Client: The target is protein-L-isoaspartate O-methyltransferase from Nonomuraea deserti.

Target sequence: MRGRQGLTADVADRIEALITTVSAVVPCGPRVRAALQAVPRHEFVPTLGLAFFGDGDARVIDRETDPAAWWDAVYSDTSIVTQLDDGATDLASGSGDHTSSASAPSTVASLLHLLAAGPGHRVMEIGTGTGWTACLLSHLAGEHGSVTSIEVGGRYVWLDGPEHGLP

Starting minibinder: MRRRRFPVYIINADGNVRSEILTDEEIVEAIDEGEDDPIAAKDEDGNAIAVTGGPEGIDPEEVLDLIEDFFDDDDDVLPRLARRRR

This is the structural model for those sequences.
Amino acid sequence: MRGRQGLTADVADRIEALITTVSAVVPCGPRVRAALQAVPRHEFVPTLGLAFFGDGDARVIDRETDPAAWWDAVYSDTSIVTQLDDGATDLASGSGDHTSSASAPSTVASLLHLLAAGPGHRVMEIGTGTGWTACLLSHLAGEHGSVTSIEVGGRYVWLDGPEHGLP
Amino acid sequence: MRRRRFPVYIINADGNVRSEILTDEEIVEAIDEGEDDPIAAKDEDGNAIAVTGGPEGIDPEEVLDLIEDFFDDDDDVLPRLARRRR
Repeated sequence: MRGRQGLTADVADRIEALITTVSAVVPCGPRVRAALQAVPRHEFVPTLGLAFFGDGDARVIDRETDPAAWWDAVYSDTSIVTQLDDGATDLASGSGDHTSSASAPSTVASLLHLLAAGPGHRVMEIGTGTGWTACLLSHLAGEHGSVTSIEVGGRYVWLDGPEHGLP
Repeated sequence: MRRRRFPVYIINADGNVRSEILTDEEIVEAIDEGEDDPIAAKDEDGNAIAVTGGPEGIDPEEVLDLIEDFFDDDDDVLPRLARRRR
């Protein structure tokens, strides 16, 4: 077991840096900040991903072969495709239907800000991806709210509980 | 059937936000015709929809049914659709 990949003070520092990065471009109030701290993004990104850094090209990230690049991408303001064609297509091919992804953190924070989900609210997310946004929404909706997160386009529909939003 | 209208926020690629007042059908059109721009829609009762813009096509009729069911169900005693991951 590598201790550097578990939850450590280094992870807390990366989360704070991410919040700083996001806050420079999107309002990030105390509730959204708390959600980002409570629901760590790296737990929703698998070992392999296609990271999009805004230069137009996808770059494969691999936590086992280059963990530094993986951690940097996960905690940068990047979107990460995590599955092609329901897992049937290798991510390195770069071609296929994007069936799971983690949206860029600033995009997610902007949605959270505009939705302003509060305790007891009902939220439906269309486009589940890795589930990170759903868990952030569940944290914001609290124990008396609900979040339903749905993949569409003919794959399946699912309900997501407040797994990371539970206290 | 009366078409309810919802405050909707659309986040473009530059991060700029535009707001509109749209019906459920118009929300589906925005999803279908957009550049996968994220969409936030909500009502005054704390019911909200987030569309994160899938990387692939979305079936507009399936999405419309989901949105209609979601906003029409103020007291959800009916079972939600169960999912199966395969």

Consultant: Every structure and binding outcome discussed here is a computer prediction, not a measurement.

Client: What happens with V17I, A41M and G46L together in the binder?

Consultant: Computed binding goes down sharply, so the starting design remains the parent, the one to build on. Its Val17 rests against target Leu114, while Ala41 grazes target Leu115 and Gly46 grazes target His121 and Arg122. The mutant has no reliably predicted placement, so its contacts can't be read. All three residues grow, which suggests crowding, but none can be singled out.

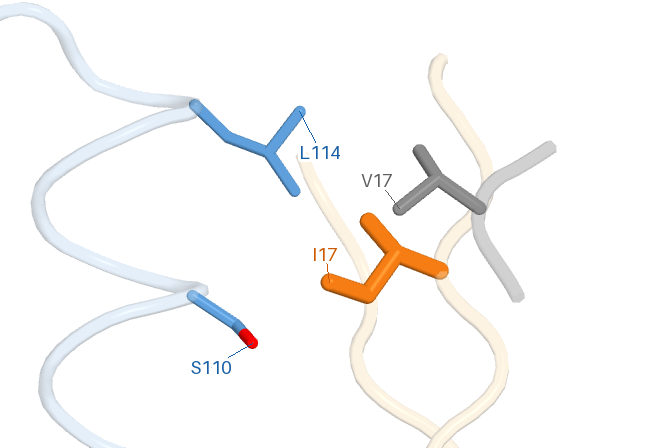
V17I beside target Ser110 and Leu114, with the old side chain gray, the new one orange and target residues blue. In every panel, a dashed line is a polar contact in that particular model; a bond that most other predictions lack is treated as absent in the text.

Client: How about P55A with F70W?

Consultant: That mutant comes out behind in the prediction, and the parent stays. Binder Pro55 has no consistent partner, and alanine there only brushes target Ile126 and Gly127. In the binder's second helix, Trp70 keeps phenylalanine's backbone hydrogen bond to target Arg122 and its packing against Arg122, Val123 and Met124. The binder shifts, perhaps to fit the larger ring, though either substitution could be responsible.

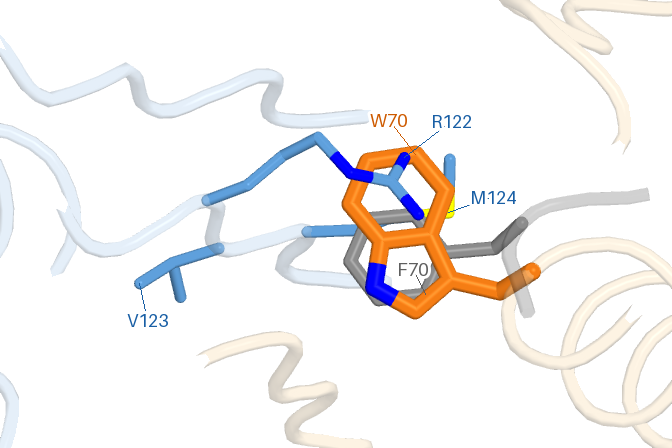
F70W with target Arg122, Val123 and Met124.

Client: And I11V alone?

Consultant: Predicted affinity decreases steeply, so isoleucine stays. On the binder's first strand, Ile11 lies against Ser110, Leu111 and Leu114 of a target helix. Valine, one carbon smaller, reaches only Ser110. Covering those two leucines with a nonpolar side chain appears to matter greatly.

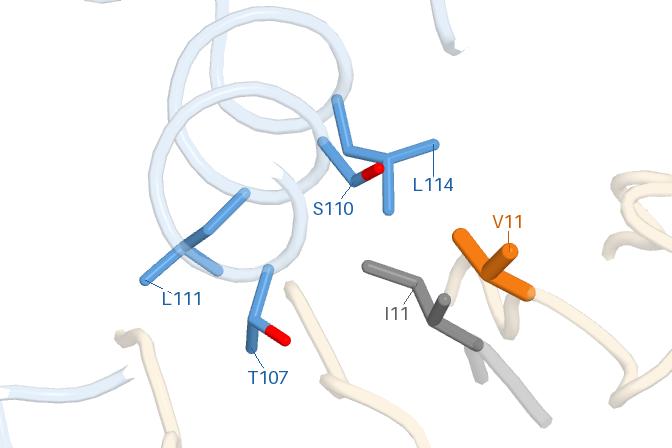
I11V with target Thr107, Ser110, Leu111 and Leu114.

Client: What does P55I do?

Consultant: It is expected to help, and this mutant becomes the parent. Unlike proline, binder Ile55 makes light contact with target Ile126. Nearby, binder Thr52 gains a hydrogen bond to target Glu125, binder Gly53 gains a backbone hydrogen bond with target Ile126, and binder Glu56 no longer sits close to the like charge of target Asp97. Exchanging rigid proline for a larger nonpolar residue may let the whole loop settle better.

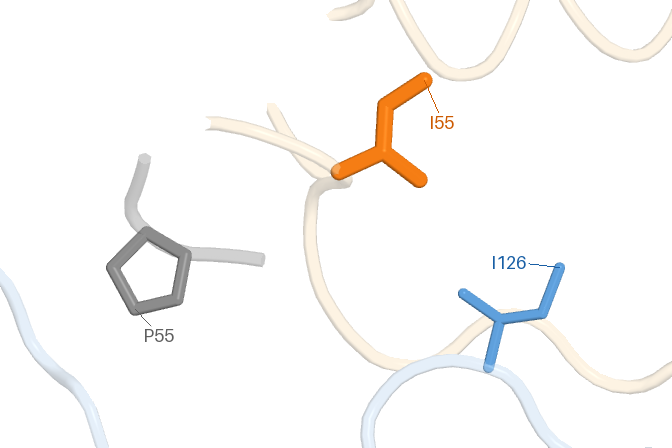
P55I near target Ile126, with the old binder overlaid on the new pose.

Client: What about I58A, L81Y and R85L?

Consultant: Together they send computed binding far down, and none is kept. Binder Ile58 skims target Glu151 and Val152, whereas alanine sits against Val152. Binder Leu81 packs against target Ile150, a contact tyrosine loses. Binder position 85, previously unengaged, meets target Val157 as leucine. The backbone bond from binder Gly53 also disappears, and Glu56 is back near target Asp97. These setbacks may outweigh the new packing, but the blame can't be assigned.

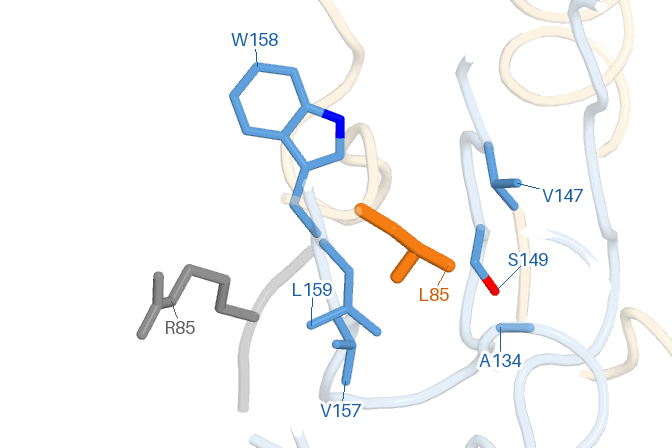
R85L among target Ala134, Val147, Ser149, Val157, Trp158 and Leu159, with the old binder overlaid on the new pose.

Client: How does P38H with A48S fare?

Consultant: Predicted affinity increases, and both join P55I in the parent. Binder His38 retains proline's packing against target Thr107 and Leu111 and adds a hydrogen bond to Ser103, which proline's side chain cannot make. On the binder's fourth strand, Ser48 keeps alanine's backbone pairing with target Arg122 and Met124 and also contacts Leu115. Binder Ala40 picks up target Leu114, although binder Lys42 loses its packing against Leu115. Both substitutions add to existing contacts, so either could explain the gain.

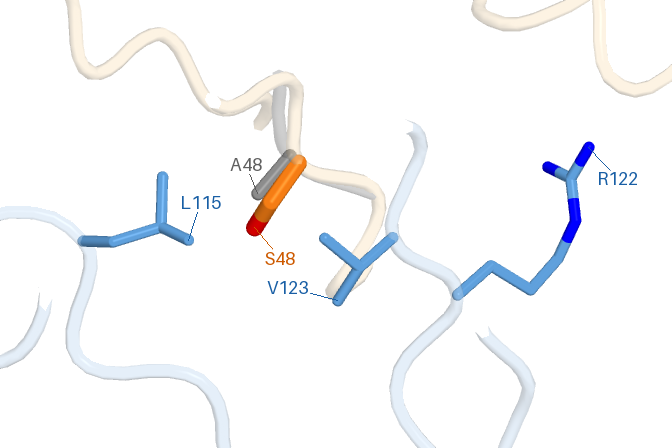
A48S with target Leu115, Arg122 and Val123.

Client: Suppose the substitutions are T52N, F70H and D73R?

Consultant: This mutant comes out ahead in the prediction and is the new parent. Like threonine, binder Asn52 hydrogen-bonds to target Glu125 and the backbone of Ile126 and Gly127, though it gives up some contact with the first two. Binder His70 preserves phenylalanine's packing against target Arg122, Val123 and Met124 while adding hydrogen bonding to Arg122, including its backbone. Binder Asp73 has a salt bridge to that arginine, whereas Arg73 has no lasting partner. A compact polar ring at 70 may make up for that loss, but its effect isn't isolated.

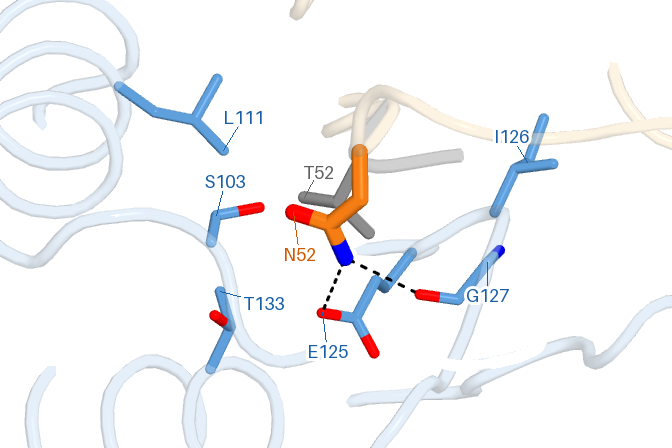
T52N with target Ser103, Leu111, Glu125, Ile126, Gly127 and Thr133.

Client: What comes of A82L?

Consultant: Computed binding is about the same, so the parent stands. Binder Ala82 grazes target Tyr156 and Val157, and leucine grazes Thr148 instead. Trading one faint loop contact for another seems to offer little.

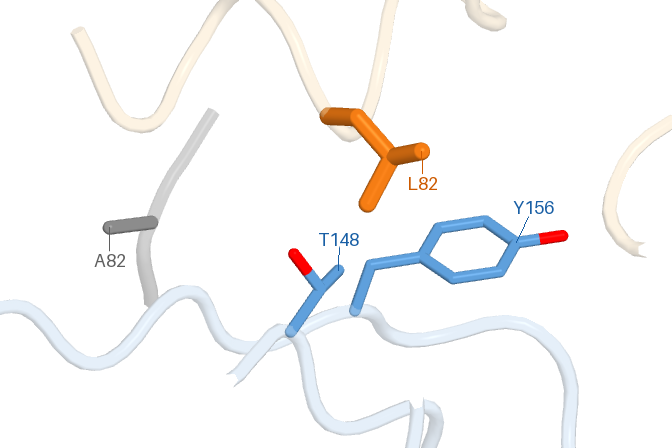
A82L near target Thr148 and Tyr156, with the old binder overlaid on the new pose.

Client: And R85L by itself?

Consultant: Predicted affinity hardly moves, and arginine stays. Binder Arg85 lightly touches target Ser100, Glu151 and Arg155, while leucine settles against Gly154. This suggests that I58A or L81Y drives the earlier triple mutant's decline, although the parent differs here.

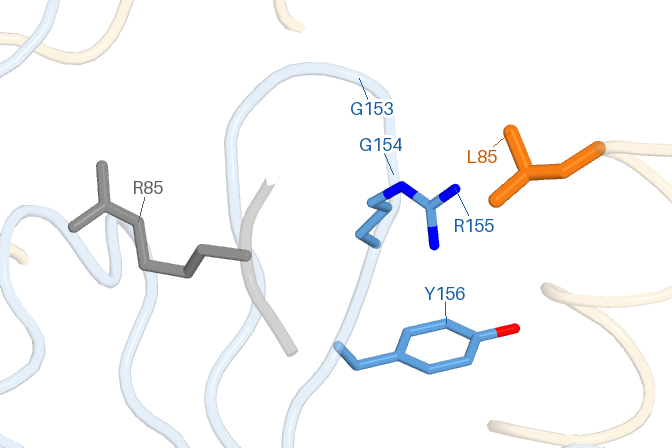
R85L near target Gly153, Gly154, Arg155 and Tyr156, with the old binder overlaid on the new pose.

Client: What about A40S plus R86L?

Consultant: The prediction puts that mutant level with the parent, so neither is adopted. Binder Ala40 contacts target Leu114 and Leu115, while serine keeps only Leu115. At the binder's tail, position 86 swaps a glancing contact with target Asp86 for one with Cys135. The binder shifts and its Lys42 gains a hydrogen bond to the backbone of target Leu115, possibly offsetting the lost packing.

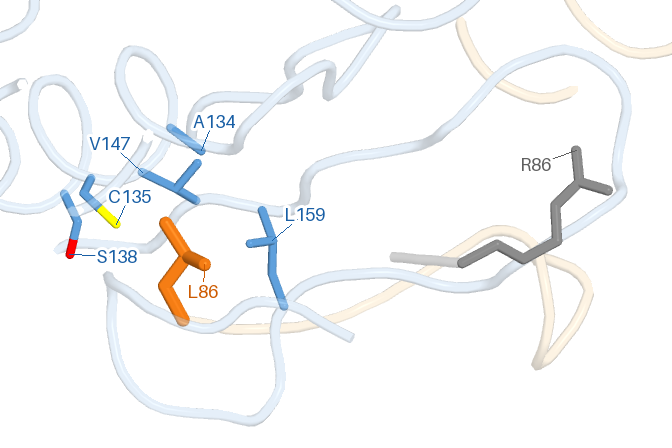
R86L near target Ala134, Cys135, Ser138, Val147 and Leu159, with the old binder overlaid on the new pose.

Client: How do M1N, Y9F and K42R perform?

Consultant: They are expected to make little difference, and the parent is retained. Binder position 1 has no stable target contact either way. Phe9 lies against target Leu114 as tyrosine does, so the hydroxyl looks dispensable. Binder Arg42 loses lysine's hydrogen bond to the backbone of target Leu114 and merely brushes Leu115 and Ala116, while binder Ala50 gains packing against Leu115.

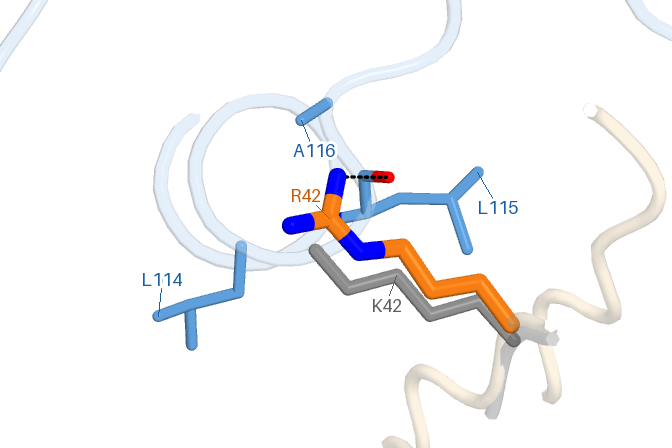
K42R with target Leu114, Leu115 and Ala116.

Client: And I31T, I39R and E56L?

Consultant: That combination is expected to hurt badly and is dropped. Binder Thr31 loses isoleucine's light touch on target Ile126, and position 39 grazes target Leu111 before and after. Binder Leu56 still lies against target Asp97, without glutamate's charge repulsion. However, the binder shifts: its His38 loses target Leu111, its Ser48 loses target Leu115, and its Lys42 moves its hydrogen bond from the backbone of Leu114 to that of Leu115. Making two isoleucines polar may disturb the binder's own core, though the three effects can't be separated.

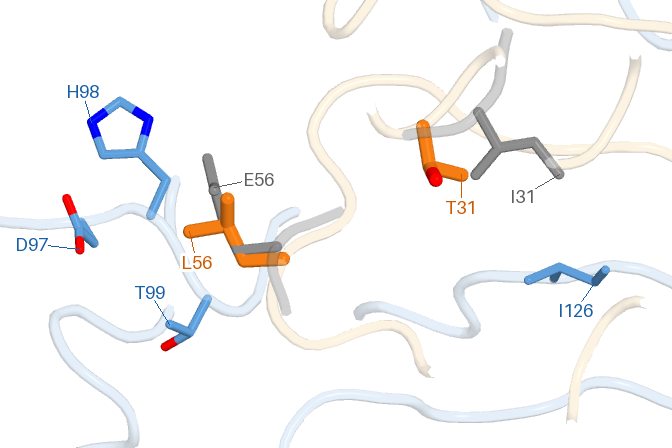
E56L and I31T with target Asp97, His98, Thr99 and Ile126.

Client: What is the result for V77H?

Consultant: Computed binding holds roughly steady, and valine stays. Neither residue at this binder loop position engages the target consistently. Binder Ile55 gains contact with target Val152, with no evident benefit.

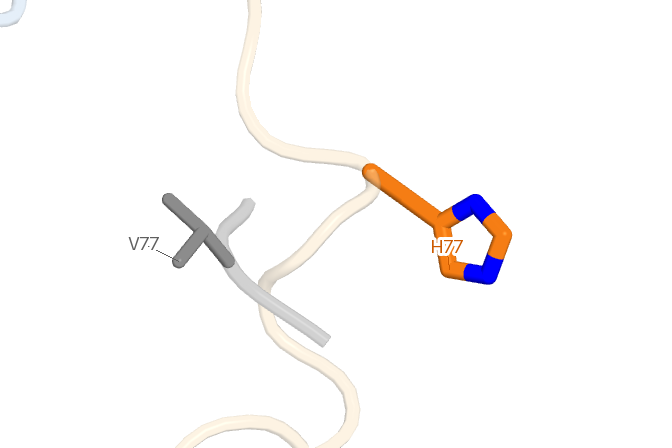
V77H, with the old binder overlaid on the new pose and no target residue near enough to draw.

Client: And for R80G?

Consultant: Predicted affinity is essentially unchanged, so the parent carries on. Neither arginine nor glycine at this binder loop position holds on to the target, which probably explains why the side chain can go.

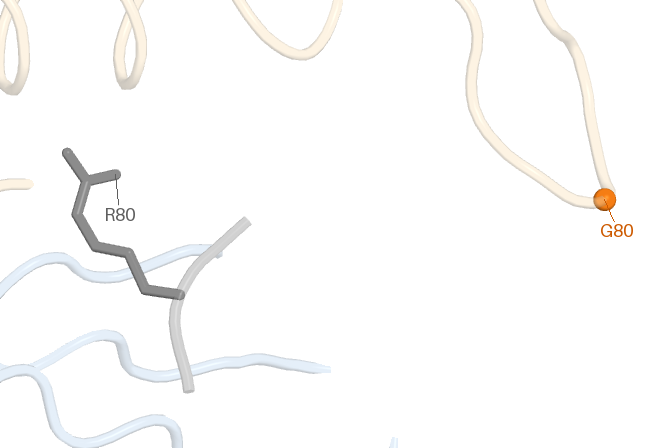
R80G, with the old binder overlaid on the new pose and no target residue within drawing range.

Client: What happens with D75N and L78V?

Consultant: The mutant roughly ties with the parent in the prediction and isn't kept. Binder Asp75 skims target Arg122, and binder Leu78 skims target Trp158. Both contacts vanish, while binder Ile55 gains target Val152. The lost contacts are presumably too marginal to matter.

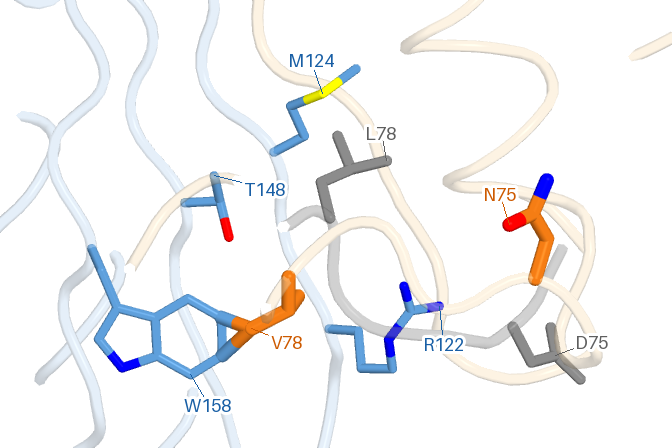
L78V and D75N with target Arg122, Met124, Thr148 and Trp158.

Client: How about V51L?

Consultant: Computed binding goes down, so valine stays. Both side chains pack against target Ile126 from the binder's fourth strand, but with leucine, binder His38, Ala40 and Ile49 lose their contacts with target Leu111, Leu114 and Ile126, respectively. Valine's compact, beta-branched shape suits a strand, and the longer leucine may nudge the sheet out of place.

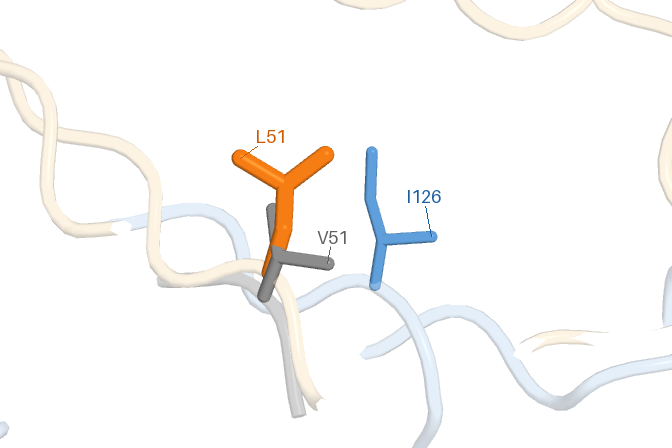
V51L beside target Ile126.

Client: Which design is best overall?

Consultant: The parent carrying P38H, A48S, T52N, P55I, F70H and D73R. It comes out far ahead of the start in predicted binding, with a confidently modelled interface.

Its sequence: MRRRRFPVYIINADGNVRSEILTDEEIVEAIDEGEDDHIAAKDEDGNSIAVNGGIEGIDPEEVLDLIEDHFDRDDDVLPRLARRRR

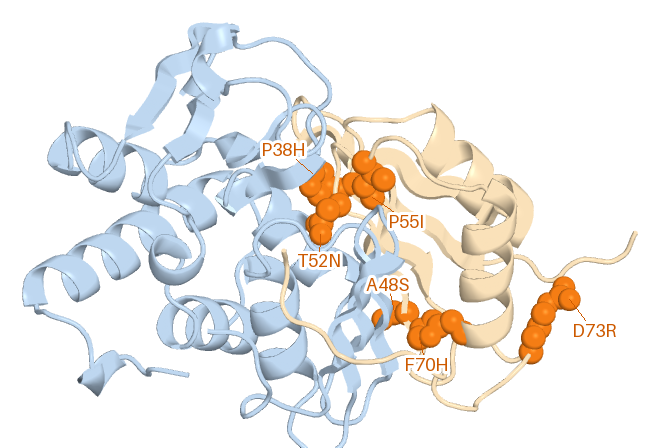
The final complex, with the target pale blue, the binder pale orange and side chains that differ from the start as orange spheres.

Client: So what does this target want from a binder?

Consultant: The predictions favor a binder strand that pairs its backbone with target Arg122, Met124 and Ile126, here through Ser48, Ala50 and the adjoining Asn52. Nonpolar binder residues Ile49, Val51, Ile55, Leu66 and Ile67 cover target Met124 and Ile126, and isoleucine outperforms proline at 55.

They also favor covering target Leu111, Leu114 and Leu115, using a full isoleucine at binder position 11, supported by an aromatic ring at 9 and small nonpolar residues at 17 and 40. Histidines at binder positions 38 and 70 combine packing with hydrogen bonds to target Ser103 and Arg122, respectively, though each arrives alongside other substitutions.

The predictions argue against shortening binder Ile11 or lengthening Val51. Less certainly, they disfavor enlarging 17, 41 and 46 together, tryptophan at 70, pairing I58A with L81Y, and polar residues at 31 and 39. Most other substitutions in the binder's loosely engaged tail leave computed binding about where it is.